Interviewer: The target is a PASTA domain-containing protein from Actinomycetes: MTSQAGGSTQLHSNDPATKVGAFYLDALAEQGWTTTSKYQGQHSTNVVAKRGREGVTVQVSPSGSGSSISVTTYPVP

The starting antibody Fv is: VH: DVQLQESGPSLVKPSQTLSLTCSVTGDTIKNGYYSWIRKFPGNRLEYMGFVNPNGEVIYNPSLKSRISITRDTSKNQYYLDLNSVTTEDTATYYCANRLGLYWGQGTLVTVSA VL: DIVLTQSPATLSVTPGNSVSLSCRASQSVELDLHWYQQKSHESPRLLIKYASVLVSGIPSRFSGSGSGTDFTLSINSVETEDFGMYFCQQRDNSRYTFGGGTKLEIK

The predicted pose of the binder on its target:
């Protein structure tokens, strides 16, 4: 039985999306997440990962001269 | 900064257990993934396994019946035990973080009668 | 296991010239492909992560490209310090494997 719905956080970076995307892929791996789906293009990165019964999705998109990051967590089966 | 150092015997007899220690400074092993990799004569690298922050271990399946990776977070050390070694286990053994950014210097372990 | 096939096995080059090293995966690894250099008597050194992201402190003459199954490490204007072994590594599905390596040597 899941006891908590997920959460969402919006962040910004002055770095381009490819660099920010690589940072999050490494940070998730360092925190024990297993990437289950990813896309990394010139202008955006989307990462879906799980750790046990937790899920996370990270979306990196252009924002001005830098990047916008959305981090969403949720339970998984 | 982050430093890893392997220690243990350089010579092990066939059928014994190869045991190595990796000492980590500059980082707390509870916070990341830490791994063992070996390099055989002839320059072939083999990933042996890693321990995650929760203490869970993922092993290379080819070694799964013989390998154990453990850690002691109070000493900031993690360990490799490889049972029932043969001369084919002769290699240079490295500890490294999972991301591959920090490696120990490597220690040659020879398995010989 | 995902098999990584590196070619050529040996690449002879005169310093100042440029080279490309190939790594091919037996199935798609998307961008989860990484390149290491290992010189004699040294530990591996990570050069490129996620196919194309240069690691901090690595000279800009190194670059990486590719996705899926076909990957390339390029060295623009090889320097004498660049000779040694080069390995690709994939990290997909926690079943990490290395390629067999390419030896870069002086011509």
């Amino acid at each position: 039985m899941t006891s908590q719905a997920g959460g969402s956080t919006q962040l910004h970076s002055n770095d381009p999306a490819t660099k920010v995307g690589a940072f999050y892929l490494d940070a998730l791996a360092e925190q024990g997440w297993t990437t289950t789906s990813k896309y990394q293009g010139q202008h955006s990165t989307n990462v879906v990962a799980k750790r046990g019964r937790e899920g996370v999705t990270v979306q990196v998109s252009p924002s001005g001269s830098g990047s916008s990051i959305s981090v969403t967590t949720y339970p998984v089966p | 900064d982050v430093q890893l150092q392997e220690s243990g015997p350089s010579l092990v007899k066939p059928s014994q257990t190869l045991s190595l220690t990796c000492s980590v400074t500059g980082d707390t092993i509870k916070n990341g993934y830490y791994s063992w990799i070996r390099k055989f004569p002839g320059n072939r690298l083999e990933y042996m396994g890693f321990v995650n922050p929760n203490g869970e271990v993922i092993y290379n399946p080819s070694l799964k019946s013989r390998i154990s990776i453990t850690r002691d977070t109070s000493k900031n050390q993690y360990y490799l035990d490889l049972n029932s070694v043969t001369t084919e286990d002769t290699a240079t053994y490295y500890c490294a973080n999972r991301l591959g950014l920090y490696w120990g210097q490597g220690t040659l372990v020879t398995v010989s009668a | 296991d995902i098999v990584l096939t590196q070619s050529p096995a040996t690449l002879s080059v005169t310093p100042g010239n440029s080279v490309s090293l190939s790594c091919r995966a037996s199935q798609s690894v998307e961008l989860d492909l990484h390149w290491y250099q290992q010189k004699s008597h040294e530990s591996p050194r990570l050069l490129i992560k996620y196919a194309s992201v240069l690691v901090s402190g690595i000279p800009s003459r190194f670059s990486g490209s590719g996705s899926g199954t076909d990957f390339t490490l390029s060295i623009n204007s090889v320097e004498t310090e660049d000779f040694g072994m080069y390995f690709c590594q994939q990290r997909d599905n926690s079943r990490y494997t290395f390629g067999g390596g390419t030896k870069l040597e002086i011509k």

How does it sit?

Designer: Every structure and effect on binding here is computed, not measured. Numbering runs sequentially along each chain, and residues without a VH or VL label are the target's. Along a target helix, VL Y50 lies against A22, L25 and D26, VH L99 against D26 and E30, and VH Y33 against A29. VH P53 meets the loop at G32, and VL L31 the strand at Q40. Salt bridges join VL K49 to D26 and VL D32 to K38.

Interviewer: The best design so far is our template. The first candidate has VH L99A, VL L31D and VL Y50I, replacing contacts with the helix and Q40, including a hydrogen bond to D26. The predicted effect on binding?

Designer: Negative, strongly. No reliable pose emerges. Losing both helix contacts may be costly, but no change is isolated.

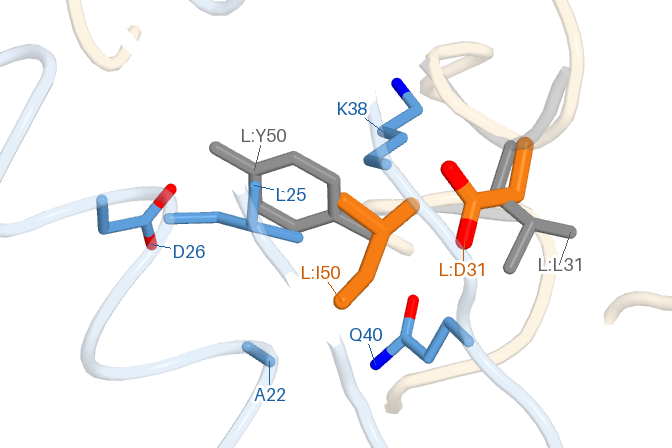
VL Y50I and L31D near target A22, L25, D26 and Q40, with old side chains gray, new ones orange and target residues blue. Only one of the repeated predictions is pictured each time, with dashes for its possible hydrogen bonds; a bond that most other predictions lack is treated as absent in the text.

Interviewer: Next, VH P53L, VL E30S and VL L31K, at positions meeting G32, grazing K38 and meeting Q40, respectively. Label the prediction gain, loss or neutral.

Designer: Loss. The placement is uncertain, though a new lysine near K38 could be repelled.

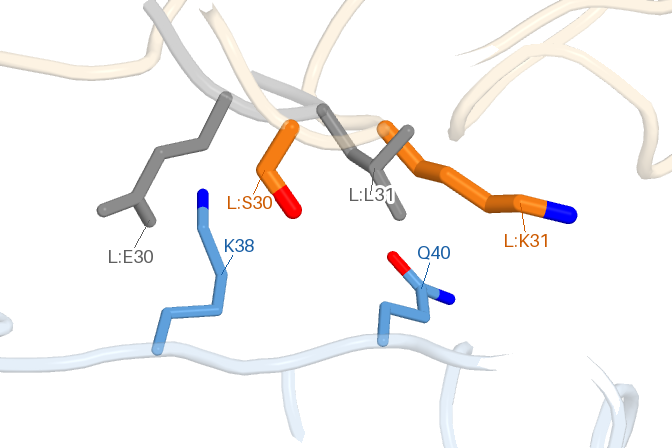
VL L31K and E30S with target K38 and Q40.

Interviewer: VH Y33F, VH P53E and VL L31T alter the contacts with A29, G32 and Q40. Predicted gain, loss or no change?

Designer: A large loss, without a dependable pose. Glutamate may suit the neighborhood of E30 poorly, but the causes can't be separated.

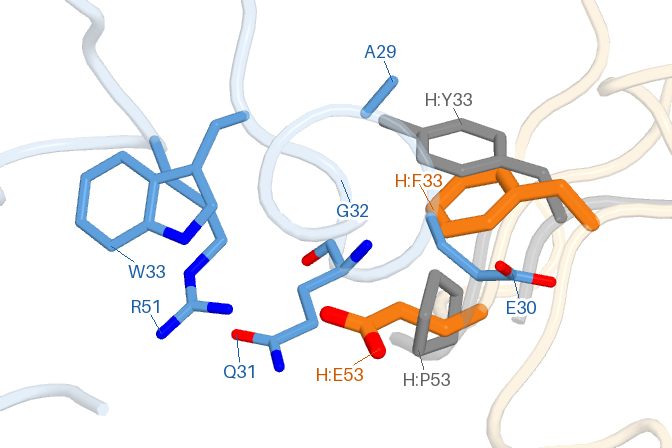
VH Y33F and P53E with target A29, E30 and G32.

Interviewer: VL L31T, D32P and V53I replace the Q40 contact, the K38 salt bridge and a faint touch on A22. Is predicted binding unchanged?

Designer: No, it falls sharply, and the docking is unresolved. Proline cannot form that bridge and may distort the loop.

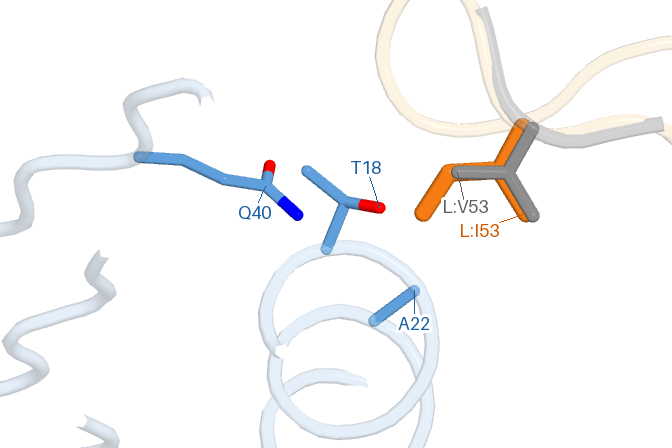
VL V53I with target T18, A22 and Q40.

Interviewer: VH Y33E alone replaces the ring against A29. The predicted effect?

Designer: Negative. With no trustworthy pose, I can only infer that an acid is unwelcome near E30.

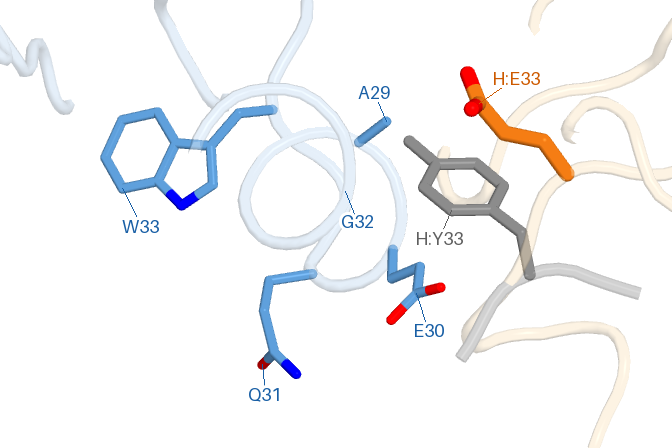
VH Y33E with target A29, E30 and W33.

Interviewer: VH P53R, VL E30Y and VL K49N change residues that meet G32, graze K38 and pair with D26. How would you label the prediction?

Designer: A large loss, with no settled pose. Asparagine gives up the charge pairing with D26, one possible contributor.

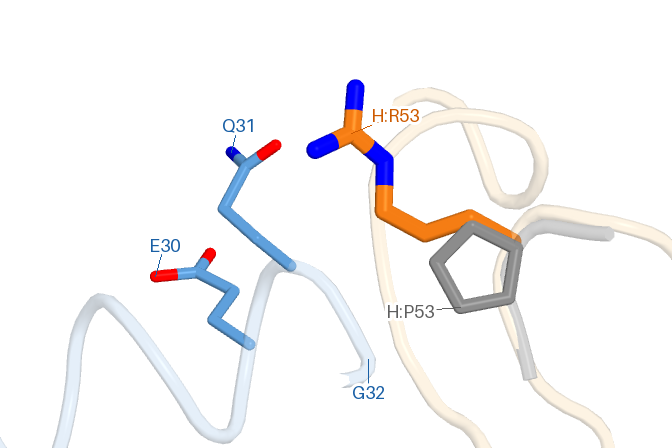
VH P53R with target E30, Q31 and G32.

Interviewer: VL D32E, K49H and Y50M alter the bridges to K38 and D26 and the ring on the helix. Predicted gain, loss or no change?

Designer: A large loss. The arrangement is uncertain, but mostly uncharged histidine and flexible methionine probably both serve D26 poorly.

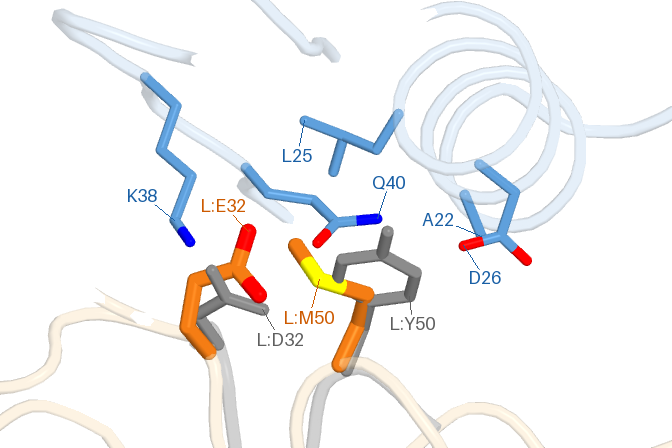
VL Y50M and D32E with target A22, L25, D26 and K38.

Interviewer: VH G32K replaces a CDR-H1 glycine that has no steady contact. Does predicted binding stay the same?

Designer: No, it goes up, and this becomes the template. The lysine only brushes E30, so the benefit may come from its positive charge near an acidic helix.

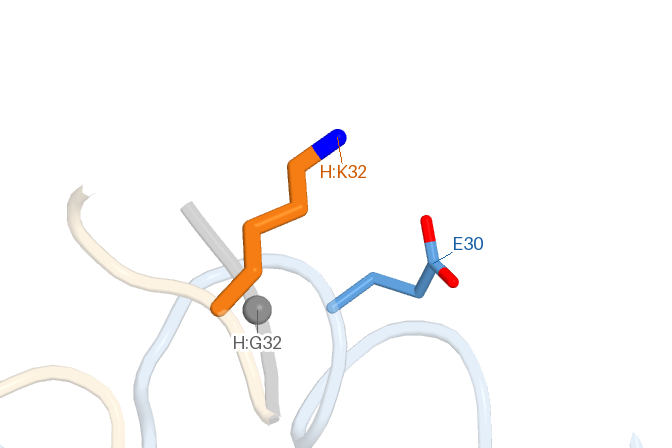
VH G32K with target E30.

Interviewer: VH K30T, VH I58Y and VL S94D all replace residues without lasting target contact. The predicted effect?

Designer: Negative. The new residues make none either, and VH K32 actually sits closer against E30. The contacts don't explain the decline.

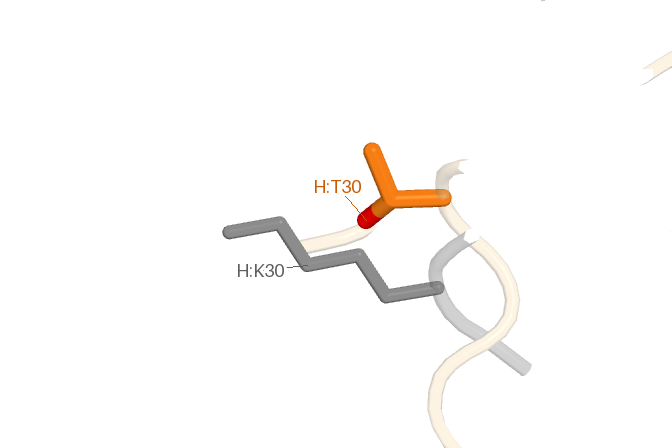
Close-up of VH K30T.

Interviewer: Now VH N31D, VL L31M and VL Y50S. In this template the asparagine skims E30 and G32, the leucine meets Q40 and G41, and the tyrosine holds the helix and reaches Q40. Your label for the prediction?

Designer: A large loss, with no credible pose. Serine cannot cover the ring's surface, and the added acid may repel E30.

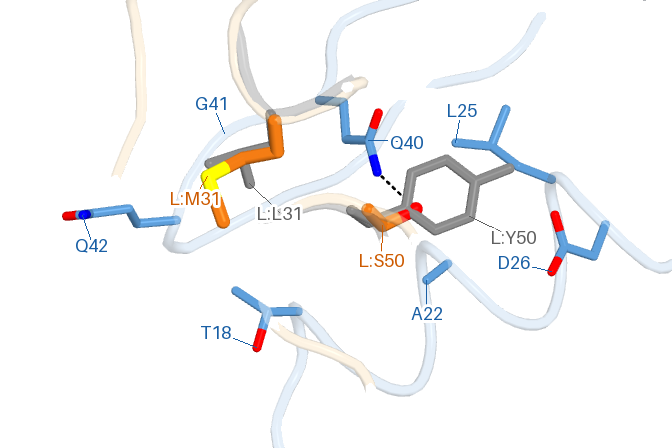
VL L31M and Y50S with target A22, L25, D26, Q40 and G41.

Interviewer: VL L31G, Y50D and V53P change that same leucine and tyrosine, plus a valine resting against K19. Predicted gain, loss or no change?

Designer: A large loss, and the placement is doubtful. Plausibly, nonpolar surface is stripped away while aspartate confronts D26.

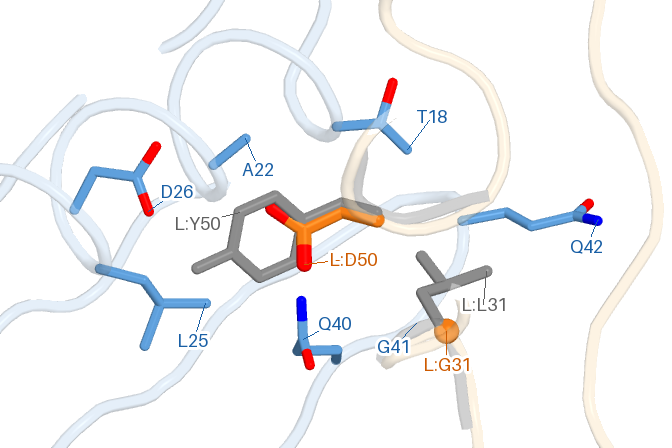
VL Y50D and L31G with target A22, L25, D26 and Q40.

Interviewer: VH N31S alone swaps the residue skimming E30 and G32. Is predicted binding unchanged?

Designer: Yes, about the same, so the template stays. Serine makes the same light contacts, suggesting either small polar residue serves at this edge.

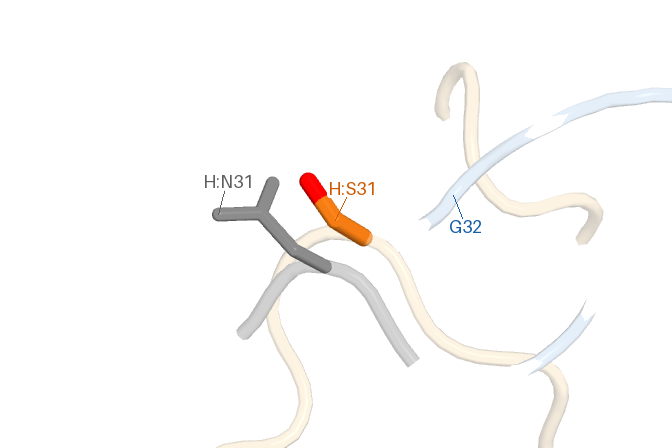
VH N31S with target G32.

Interviewer: Next are VH Y33S, VH N54Q and VL E30D. The tyrosine meets A29 and hydrogen-bonds to the W33 backbone, and the asparagine has no steady partner. The glutamate lies against Y39 and Q40, bonding to the Q40 backbone. The predicted effect?

Designer: Positive, and all three carry forward. Serine lightly touches A29 and E30, glutamine reaches R51, and aspartate keeps the backbone bond. VH K32 settles against E30 and VH P53 against Q31, while VL Y50 leaves Q40. The smaller serine may let VH sit closer, but no change earns credit alone.

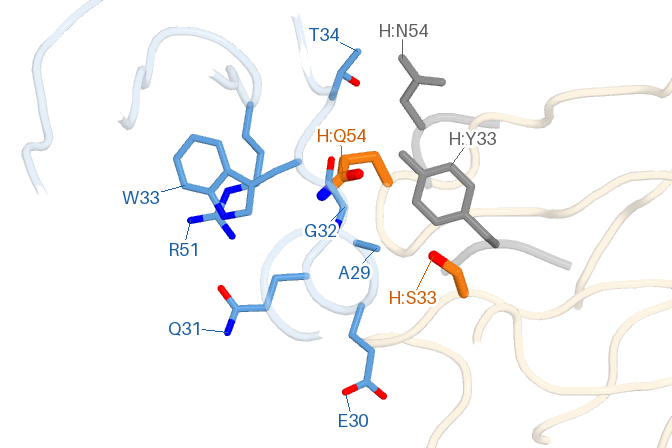
VH Y33S and N54Q with target A29, E30, W33 and R51.

Interviewer: VH L99Y replaces the CDR-H3 leucine against D26 and E30. Is the prediction gain, loss or neutral?

Designer: A large loss from this single change. No convincing pose forms, and I suspect the ring is too bulky for the space against the helix.

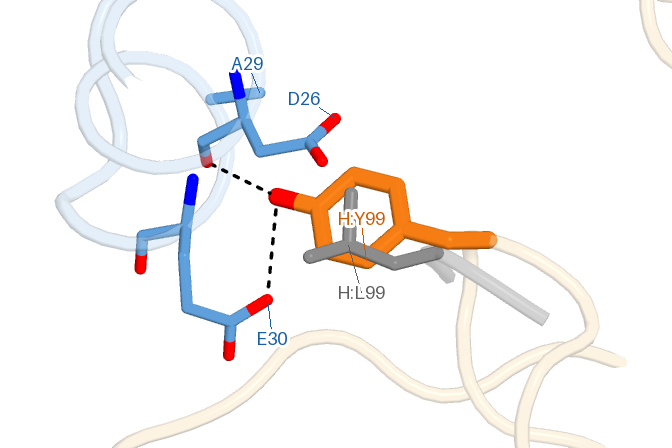
VH L99Y with target D26, A29 and E30.

Interviewer: Take VH N52T, VL V53I and VL D92W. The asparagine has no stable contact, the valine grazes T18, K19 and A22, and the aspartate forms a salt bridge with K38. Predicted gain, loss or no change?

Designer: Gain, giving a new template. Threonine meets G32, and isoleucine keeps the same faint contacts. Tryptophan lies against K38 and hydrogen-bonds to it through its own backbone. Covering the lysine's hydrocarbon stem may compensate for the lost bridge, though that isn't isolated.

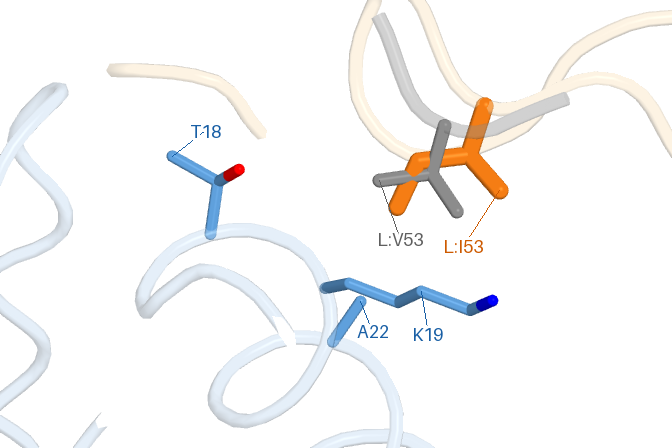
VL V53I with target T18, K19 and A22.

Interviewer: Now VH I58Y, VH R98V and VL V29I. The isoleucine has no steady contact, the arginine touches A29 and bonds to its backbone, and the valine brushes Q40. Is predicted binding unchanged?

Designer: No, it rises, and these join the template. VH Y58 hydrogen-bonds to T34, VH V98 fits against A29 and E30, and VL I29 still only brushes Q40. VL Y50 adds a bond to the D26 backbone, perhaps reflecting a closer fit. VH I58Y made no steady contact in an earlier losing candidate, so its role seems to depend on context.

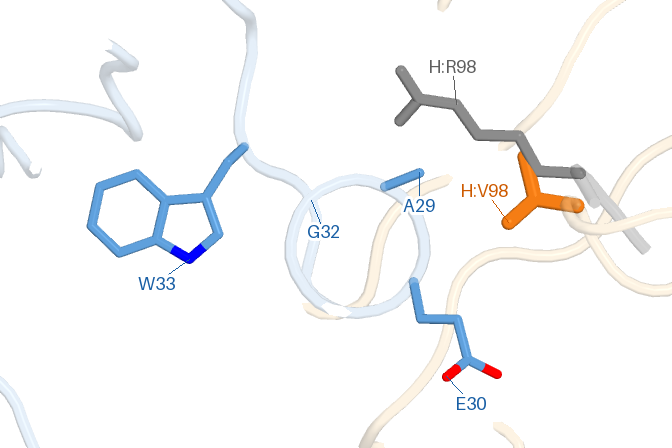
VH R98V with target A29, E30 and G32.

Interviewer: VL D32E, Y50F and W92L alter the K38 bridge, the ring bonded to D26 and the tryptophan against K38. The predicted effect?

Designer: Negative. Glutamate keeps the bridge, and phenylalanine still covers the helix and reaches Q40. But without the hydroxyl the D26 hydrogen bonds vanish, and leucine hardly reaches K38. Either could explain it.

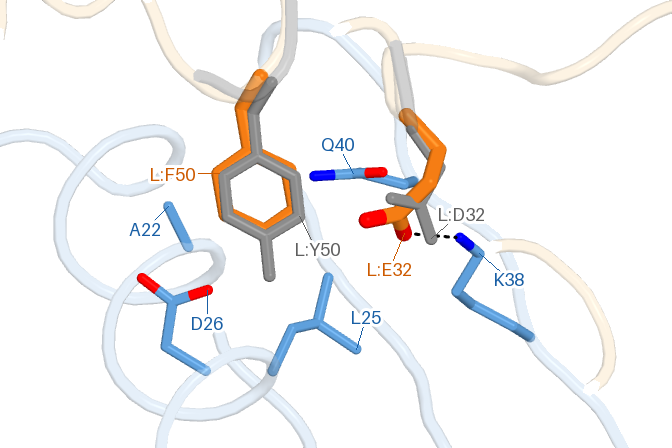
VL Y50F and D32E with target A22, L25, D26 and K38.

Interviewer: Which design is best overall?

Designer: The template carrying VH G32K, Y33S, N52T, N54Q, I58Y and R98V, with VL V29I, E30D, V53I and D92W: VH: DVQLQESGPSLVKPSQTLSLTCSVTGDTIKNKSYSWIRKFPGNRLEYMGFVTPQGEVYYNPSLKSRISITRDTSKNQYYLDLNSVTTEDTATYYCANVLGLYWGQGTLVTVSA VL: DIVLTQSPATLSVTPGNSVSLSCRASQSIDLDLHWYQQKSHESPRLLIKYASILVSGIPSRFSGSGSGTDFTLSINSVETEDFGMYFCQQRWNSRYTFGGGTKLEIK

Its interface is confidently modelled, and its predicted binding is far better than the start's.

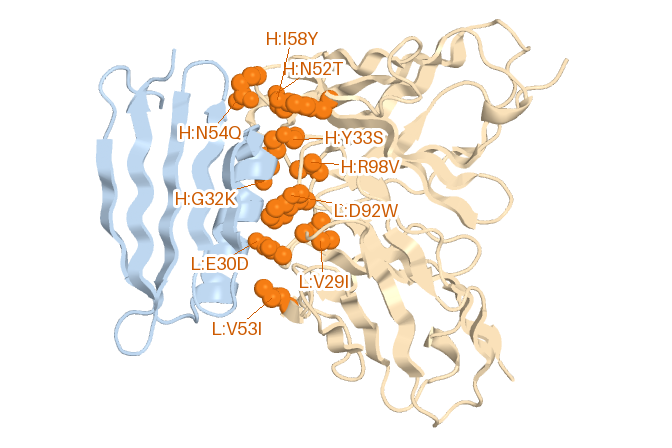
The final complex, target pale blue and binder pale orange, with side chains that differ from the start as orange spheres.

Interviewer: What does this target want from a binder?

Designer: The predictions favor a close fit to the helix, with positive charge near its acids. D26 takes salt bridges from VL K49 and R91 and hydrogen bonds from VL Y50, whose ring covers A22 and L25. Around A29 and E30, they favor aliphatic VH V98 and L99, basic VH K32, and small VH S33, which bonds to the backbone there.

At the edges, VH T52, P53, Q54 and Y58 meet G32, Q31, R51 and T34, respectively. On the strand, K38 suits acidic VL D32 alongside aromatic VL W92, while Q40 takes a backbone bond from VL D30 and nonpolar contact from VL L31.

Avoid glutamate at VH 33 and tyrosine at VH 99, each unfavorable alone. Be wary of replacing VL L31, D32, K49 or Y50: every candidate that did so has weaker predicted binding, though always with other changes alongside.